# Side-chain swaps in a minibinder against a DUF3052 domain protein

The target is a DUF3052 domain-containing protein from Actinomycetes: MPDLSALARKLQLKPGNTVWVWPPNSPAAEALLEDQQIPLADPNAADVALLFTADRTAAQNALTQFADALAATRAVWFIYVKGNRTDINRDTLHALLLEHGWRAISQVSYDGELSALRSRPLKPGESTPT

The starting design is a 66-residue minibinder: MSRVEREKKRIRKIFNDLALAVQEAFSDHFMKYGFPGGPKGMEEEQDKVLVALEREEARLLREAEQ

The site on the target combines a strand running from Arg103 to Ser109, which includes the nonpolar Ile105 and Val108, with many basic residues, among them Arg9, Lys10, Lys14, Arg90, Arg118 and Arg120. Helices 1 and 2 of the binder face this surface. Each variant applies one or more swaps to the incumbent, the leading binder at that point. All structures and binding effects come from computation, not measurement.

## 1. p.Ser27Lys

Binder Ser27, in helix 1, rests against target Ile105. Lysine here is predicted to be strongly deleterious, and the starting design stays. The complex cannot be modelled reliably, so the new contacts are unknown. Repulsion from nearby target Arg90 and Arg103 is a plausible cause.

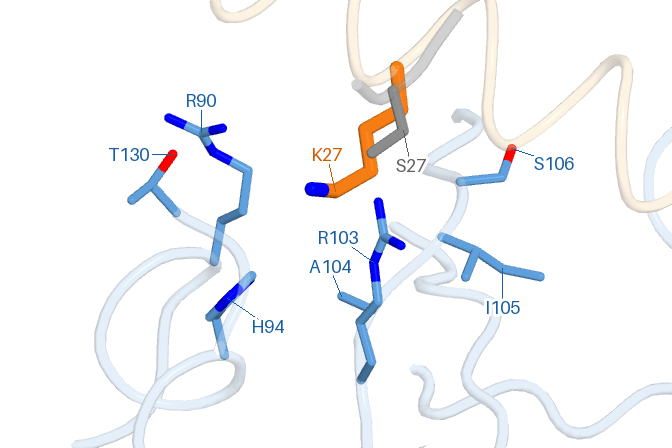
The p.Ser27Lys swap, with the old side chain in gray, the new one in orange and target residues, including Arg90, Arg103 and Ile105, in blue. Dashes in these pictures mark polar contacts in a single prediction; the text counts only contacts that most of the models share.

## 2. p.Glu24Trp

Binder Glu24, in helix 1, lies against target Ile105 and forms a salt bridge with target Arg120. The swap is predicted to be neutral and is not kept. Tryptophan contacts target Arg103, Ile105, Arg120 and Glu126, while binder Glu43 loses its hold on target Val108 and Ser109. Broader packing may roughly repay the lost interactions.

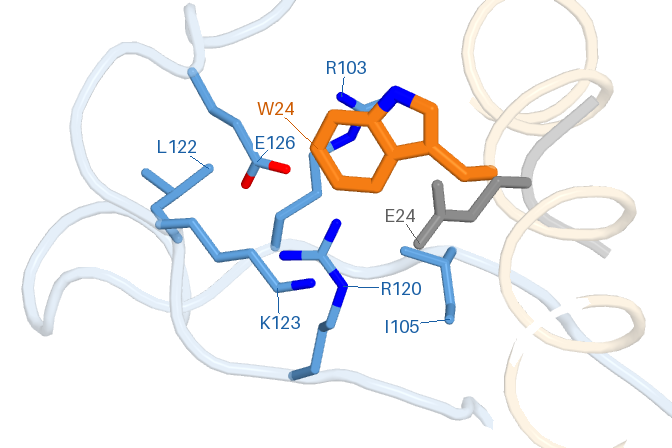
The p.Glu24Trp swap among target Arg103, Ile105, Arg120 and Glu126.

## 3. p.Glu43Ile

In helix 2, binder Glu43 pairs with target Lys10, touches target Val108 and hydrogen-bonds to the backbone of target Ser109. Isoleucine is computed to be highly unfavorable and is discarded. No dependable binding geometry emerges, possibly because a branched hydrocarbon can supply neither polar interaction.

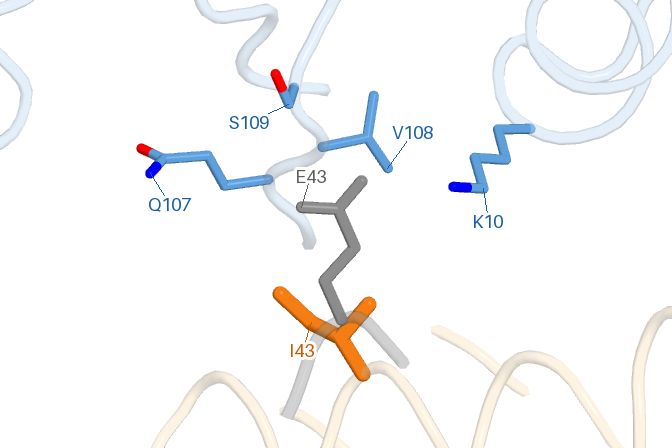
The p.Glu43Ile swap beside target Lys10, Val108 and Ser109.

## 4. p.Phe15Gln

Binder Phe15, in helix 1, only grazes target Lys14. The change is predicted to be deleterious, so phenylalanine remains. Glutamine makes the same marginal contact, which leaves the result unexplained by the interface.

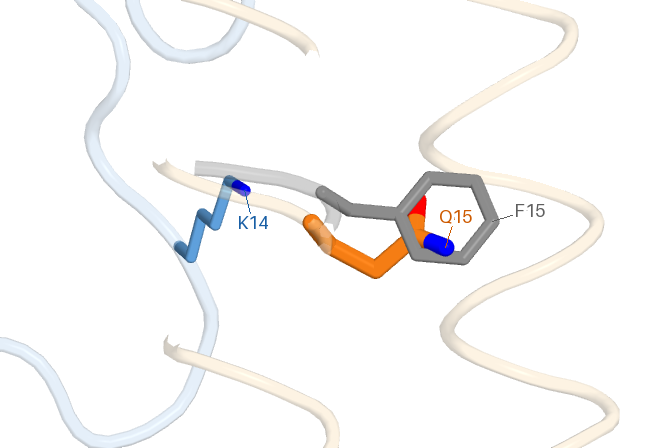
The p.Phe15Gln swap near target Lys14.

## 5. p.Phe15Asp and p.Leu50Val

Binder Phe15 brushes target Lys14, and binder Leu50, in helix 2, has similarly slight contact with target Gln12. Together the swaps are predicted to be severely damaging, and neither is retained. The binder's placement becomes uncertain. Both new residues favor helices less than those they replace, which may matter, but their effects cannot be separated.

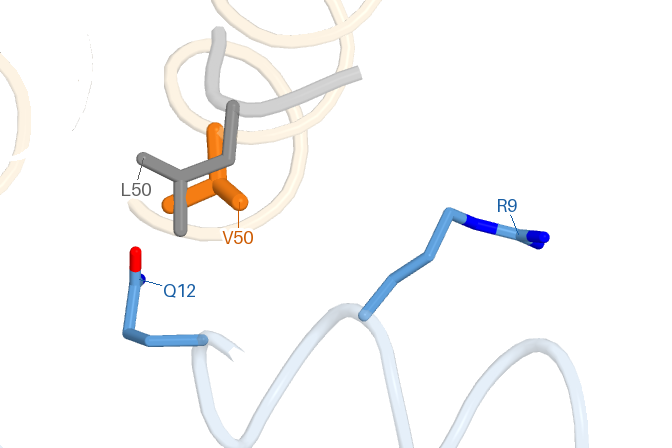
The p.Leu50Val swap with target Arg9 and Gln12.

## 6. p.Pro39Trp

Binder Pro39, in helix 2, has no persistent contact with the target. Tryptophan is predicted to be beneficial, and this variant becomes the incumbent. The new ring lies against target Arg90 and Gln107. Elsewhere, binder Glu24 gains a salt bridge to target Lys123, and binder Val51 leaves target Arg9. The benefit may come from reaching more of the target, from lifting proline's backbone constraint, or both.

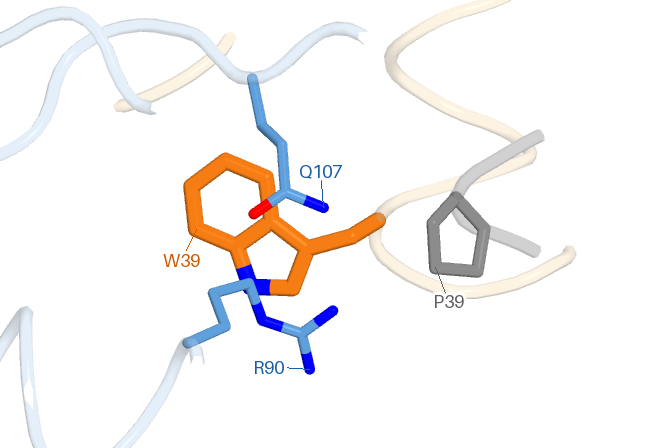
The p.Pro39Trp swap beside target Arg90 and Gln107.

## 7. p.Phe15Tyr and p.Asp47Glu

Binder Phe15 skims target Lys14, while binder Asp47, in helix 2, forms a salt bridge with target Arg9. The pair is computed to be unfavorable, leaving the incumbent in place. Tyrosine remains peripheral, and glutamate keeps the bridge while also touching target Lys10. These contacts do not account for the decline.

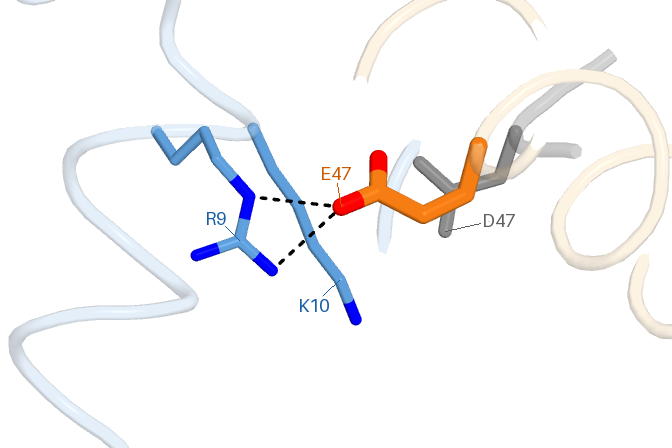
The p.Asp47Glu swap with target Arg9 and Lys10.

## 8. p.Gln46Gly

Binder Gln46, in helix 2, hydrogen-bonds to target Ser106. Removing its side chain is predicted to be damaging, and the swap is dropped. Glycine makes no lasting contact with the target. The missing polar group and a more flexible helix could both contribute.

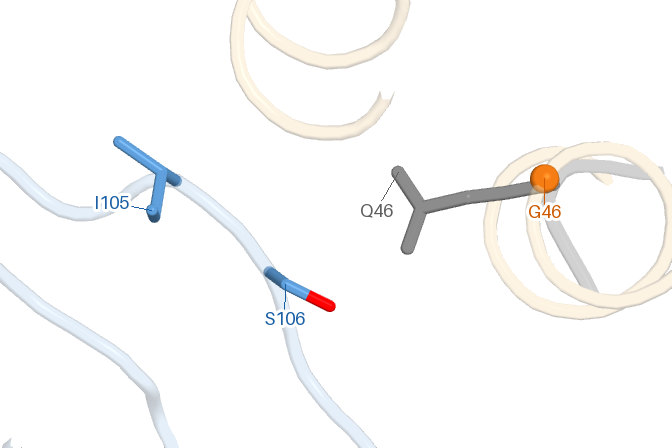
The p.Gln46Gly swap near target Ile105 and Ser106.

## 9. p.Glu43Gln and p.Asp47Glu

In the incumbent, Glu43 touches target Gln107 and Val108 and hydrogen-bonds to the target's Ser109 backbone, while binder Asp47 pairs with target Arg9. This variant is predicted to be deleterious and is set aside. Binder Gln43 bonds to the backbone of target Gln107 instead, and binder Glu47 touches target Lys10 without bridging to Arg9. Losing either original polar link could be responsible.

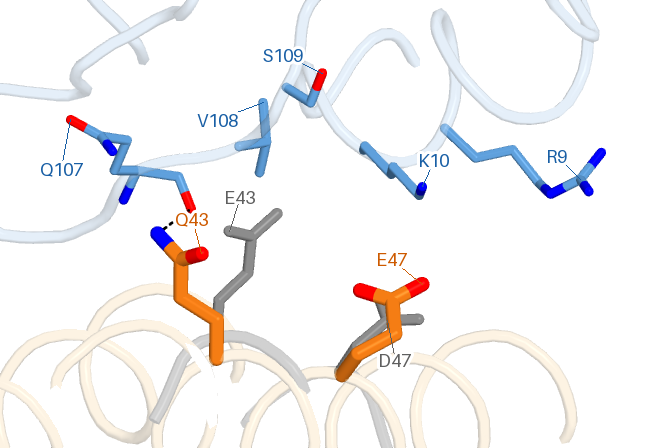
The p.Glu43Gln and p.Asp47Glu swaps with target Arg9, Lys10, Gln107 and Ser109.

## 10. p.Ser27Tyr

Binder Ser27 now hydrogen-bonds to target Arg103 and the backbone of target Ala104, besides touching target Ile105. Tyrosine is predicted to be advantageous and joins Trp39 in the incumbent. It lies along target Ala104, Ile105 and Ser106 and hydrogen-bonds to target Arg90.

Among other shifts, binder Glu24 trades target Lys123 for Arg103, binder Gln23 bonds to the target's Lys10 backbone, and binder Gln46 loses its bond to target Ser106. The uncharged ring probably helps by covering the strand, which suggests that lysine's difficulty here is charge more than size.

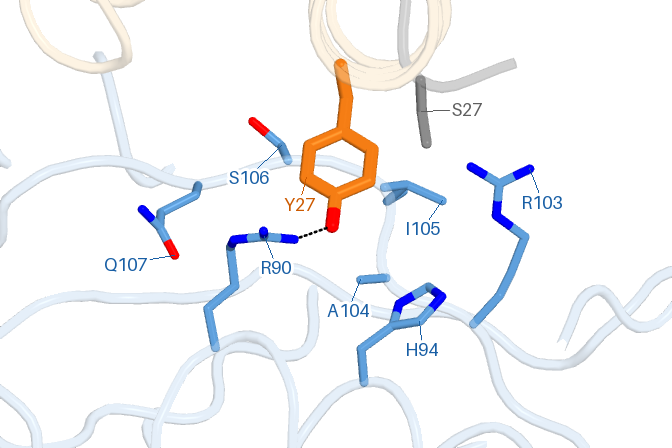
The p.Ser27Tyr swap with target Arg90, Ala104, Ile105 and Ser106.

## 11. p.Asp28Thr and p.Glu43Leu

Binder Asp28, in helix 1, forms a salt bridge with target Arg103, and binder Glu43 engages target Lys10, Val108 and Ser109. Replacing both is computed to be very unfavorable, so the incumbent stands. Modelling yields no trustworthy complex. Removing two acids that face a basic surface is a likely cause, consistent with variant 3.

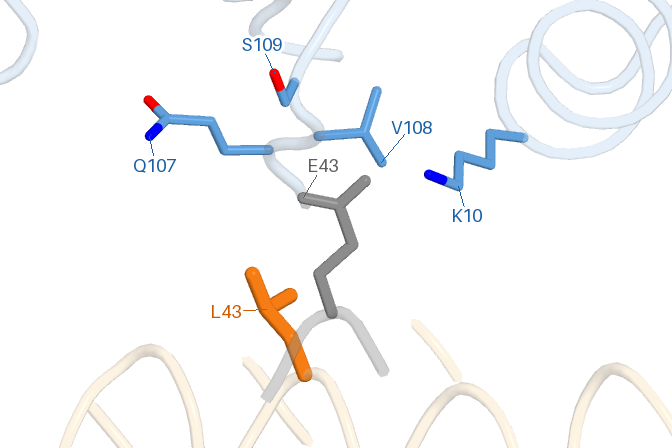
The p.Glu43Leu swap beside target Lys10, Val108 and Ser109.

## 12. p.Asp28Pro and p.Glu57Ala

Binder Asp28 pairs with target Arg103, and binder Glu57, in helix 2, pairs with target Lys14. The combination is predicted to be strongly deleterious and is rejected. Neither new residue stays in contact with the target, and binder Glu24 also loses its bridge to target Arg103. The cost may reflect lost charge pairs, distortion of helix 1 by proline, or both.

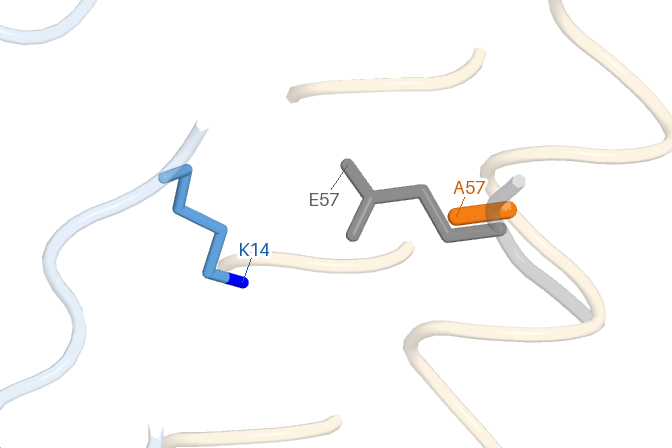
The p.Glu57Ala swap near target Lys14.

## 13. p.Gln46Leu

At this stage binder Gln46 makes only glancing contact with target Ser106 and Val108. Leucine is predicted to be damaging and is not adopted. It just reaches target Ser106. Binder Tyr27 gains a hydrogen bond to target His94, but binder Ala19 leaves target Gln12, and binder Gln23 and Glu43 each lose a contact with target Lys10. The penalty may therefore be indirect, through a shift in how the helices sit.

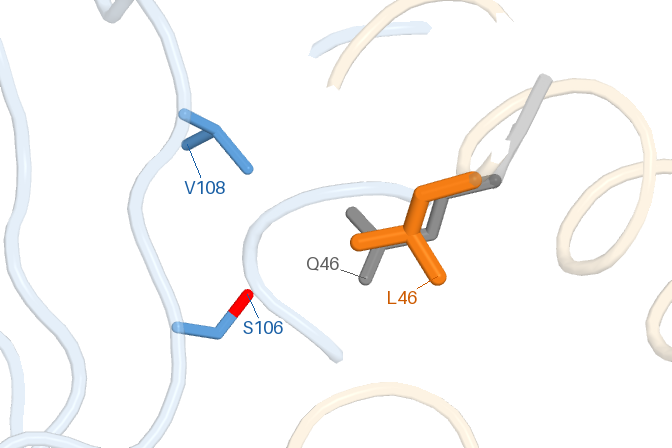
The p.Gln46Leu swap with target Ser106 and Val108.

## 14. p.Ala19Tyr and p.Asp47Tyr

Binder Ala19, in helix 1, touches target Gln12, while binder Asp47 bridges to target Arg9 and rests against target Lys10. The double swap is computed to be unfavorable and goes no further. Binder Tyr19 contacts target Gln12 and Lys14, and binder Tyr47 meets target Ala6, Arg9 and Lys10, hydrogen-bonding to the arginine. However, the salt bridge disappears, as do hydrogen bonds from binder Asn16 and Gln23 to target Lys14 and Lys10, respectively. The added contacts apparently do not compensate.

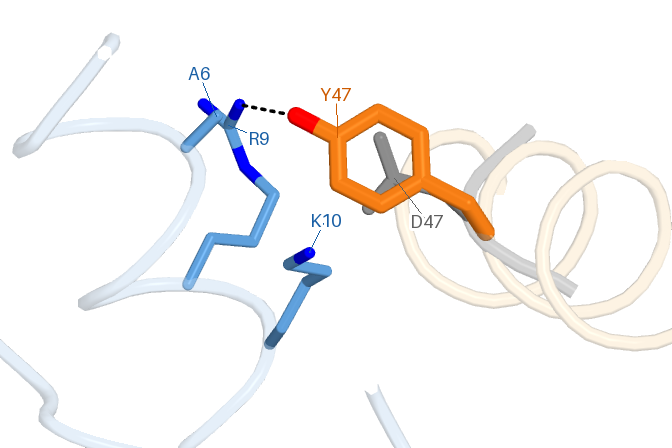
The p.Asp47Tyr swap among target Ala6, Arg9 and Lys10.

## 15. p.Glu24Thr

Binder Glu24 now bridges target Arg103 and Arg120 and touches target Ile105, though it lies near the similarly charged target Glu126. Threonine is predicted to be deleterious, so glutamate stays. The shorter side chain scarcely reaches the isoleucine or either arginine. Given the earlier tolerance of tryptophan, this position seems to need enough reach for either charge pairing or broad packing.

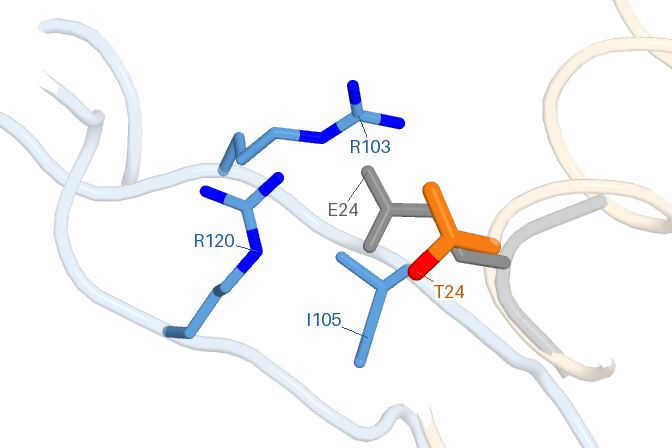
The p.Glu24Thr swap with target Arg103, Ile105 and Arg120.

## 16. p.Leu20Glu and p.Gln46Glu

Binder Leu20, in helix 1, lightly contacts target Ile105 and Arg118, and binder Gln46 grazes target Ser106 and Val108. The pair is predicted to be beneficial, and both swaps enter the incumbent. Binder Glu20 settles against target Ile105 and Arg118, forming a salt bridge with the latter, while binder Glu46 remains marginal. A hydrogen bond also appears between the backbones of binder Glu24 and target Ile105. The new bridge and the extra negative charge may both help, but neither swap is tested alone.

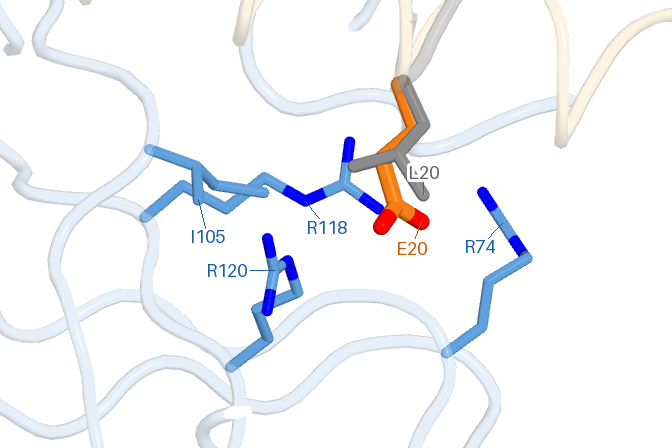
The p.Leu20Glu swap with target Arg74, Ile105, Arg118 and Arg120.

## 17. p.Ala19Leu

Binder Ala19 sits against target Gln12. Leucine is predicted to be tolerated, with no clear gain, and alanine is retained. The larger residue keeps the same partner, and added contacts elsewhere, such as binder Tyr27 with target Leu117, seem to contribute little.

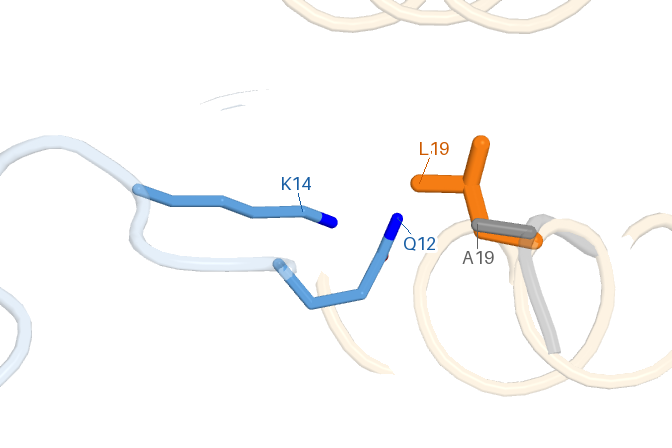
The p.Ala19Leu swap beside target Gln12 and Lys14.

## 18. p.Trp39Gln

Binder Trp39 now rests on target Gln107. Glutamine is predicted to be neutral, and the incumbent keeps tryptophan. The amide preserves that contact and adds a hydrogen bond to the same residue's backbone. An aromatic ring thus appears dispensable, and the gain in variant 6 may owe more to reaching target Gln107 or replacing proline.

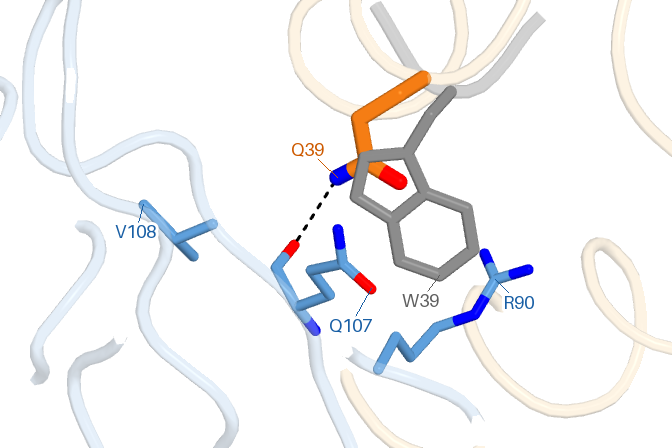
The p.Trp39Gln swap with target Arg90, Gln107 and Val108.

## The final design and the target's preferences

The best design overall is variant 16, which carries p.Leu20Glu, p.Ser27Tyr, p.Pro39Trp and p.Gln46Glu: MSRVEREKKRIRKIFNDLAEAVQEAFYDHFMKYGFPGGWKGMEEEEDKVLVALEREEARLLREAEQ

It is computed to be far more favorable than the starting design, and its interface is modelled with confidence.

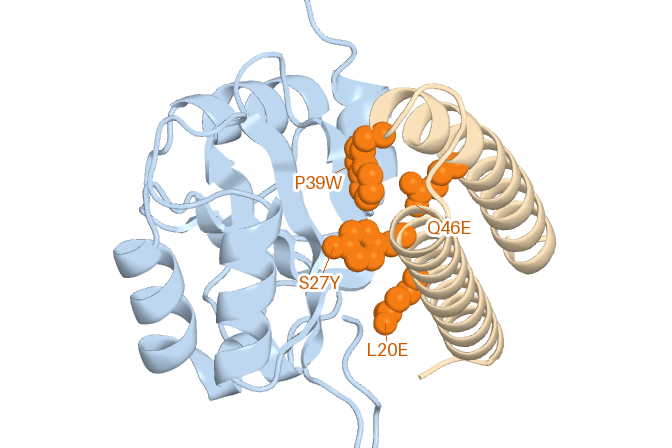
The final complex, with the target in pale blue, the binder in pale orange and side chains that differ from the start as orange spheres.

The predictions favor a binder that meets the target's basic residues with acids while covering its exposed strand. On helix 1, binder Glu20 pairs with target Arg118, binder Glu24 with target Arg103 and Arg120, and binder Asp28 with target Arg103. On helix 2, binder Glu43 engages target Lys10 and the Ser109 backbone, binder Asp47 and Glu54 pair with target Arg9, and binder Glu57 with target Lys14. Binder Asn16 and Gln23 add hydrogen bonds, although neither is varied here.

Along the target strand, the predictions favor tyrosine at binder position 27 and a residue that reaches target Gln107, either tryptophan or glutamine, at position 39. They also favor a polar glutamine or glutamate at binder position 46, alanine or leucine at 19, and keeping Phe15 despite its slight contact.

In the binder, they argue against lysine at 27, an aliphatic residue at 43, a short side chain such as threonine at 24, and glycine or leucine at 46. Replacements of binder Asp28, Asp47, Leu50 and Glu57 appear only in pairs computed to be unfavorable, so the case for keeping each is less direct.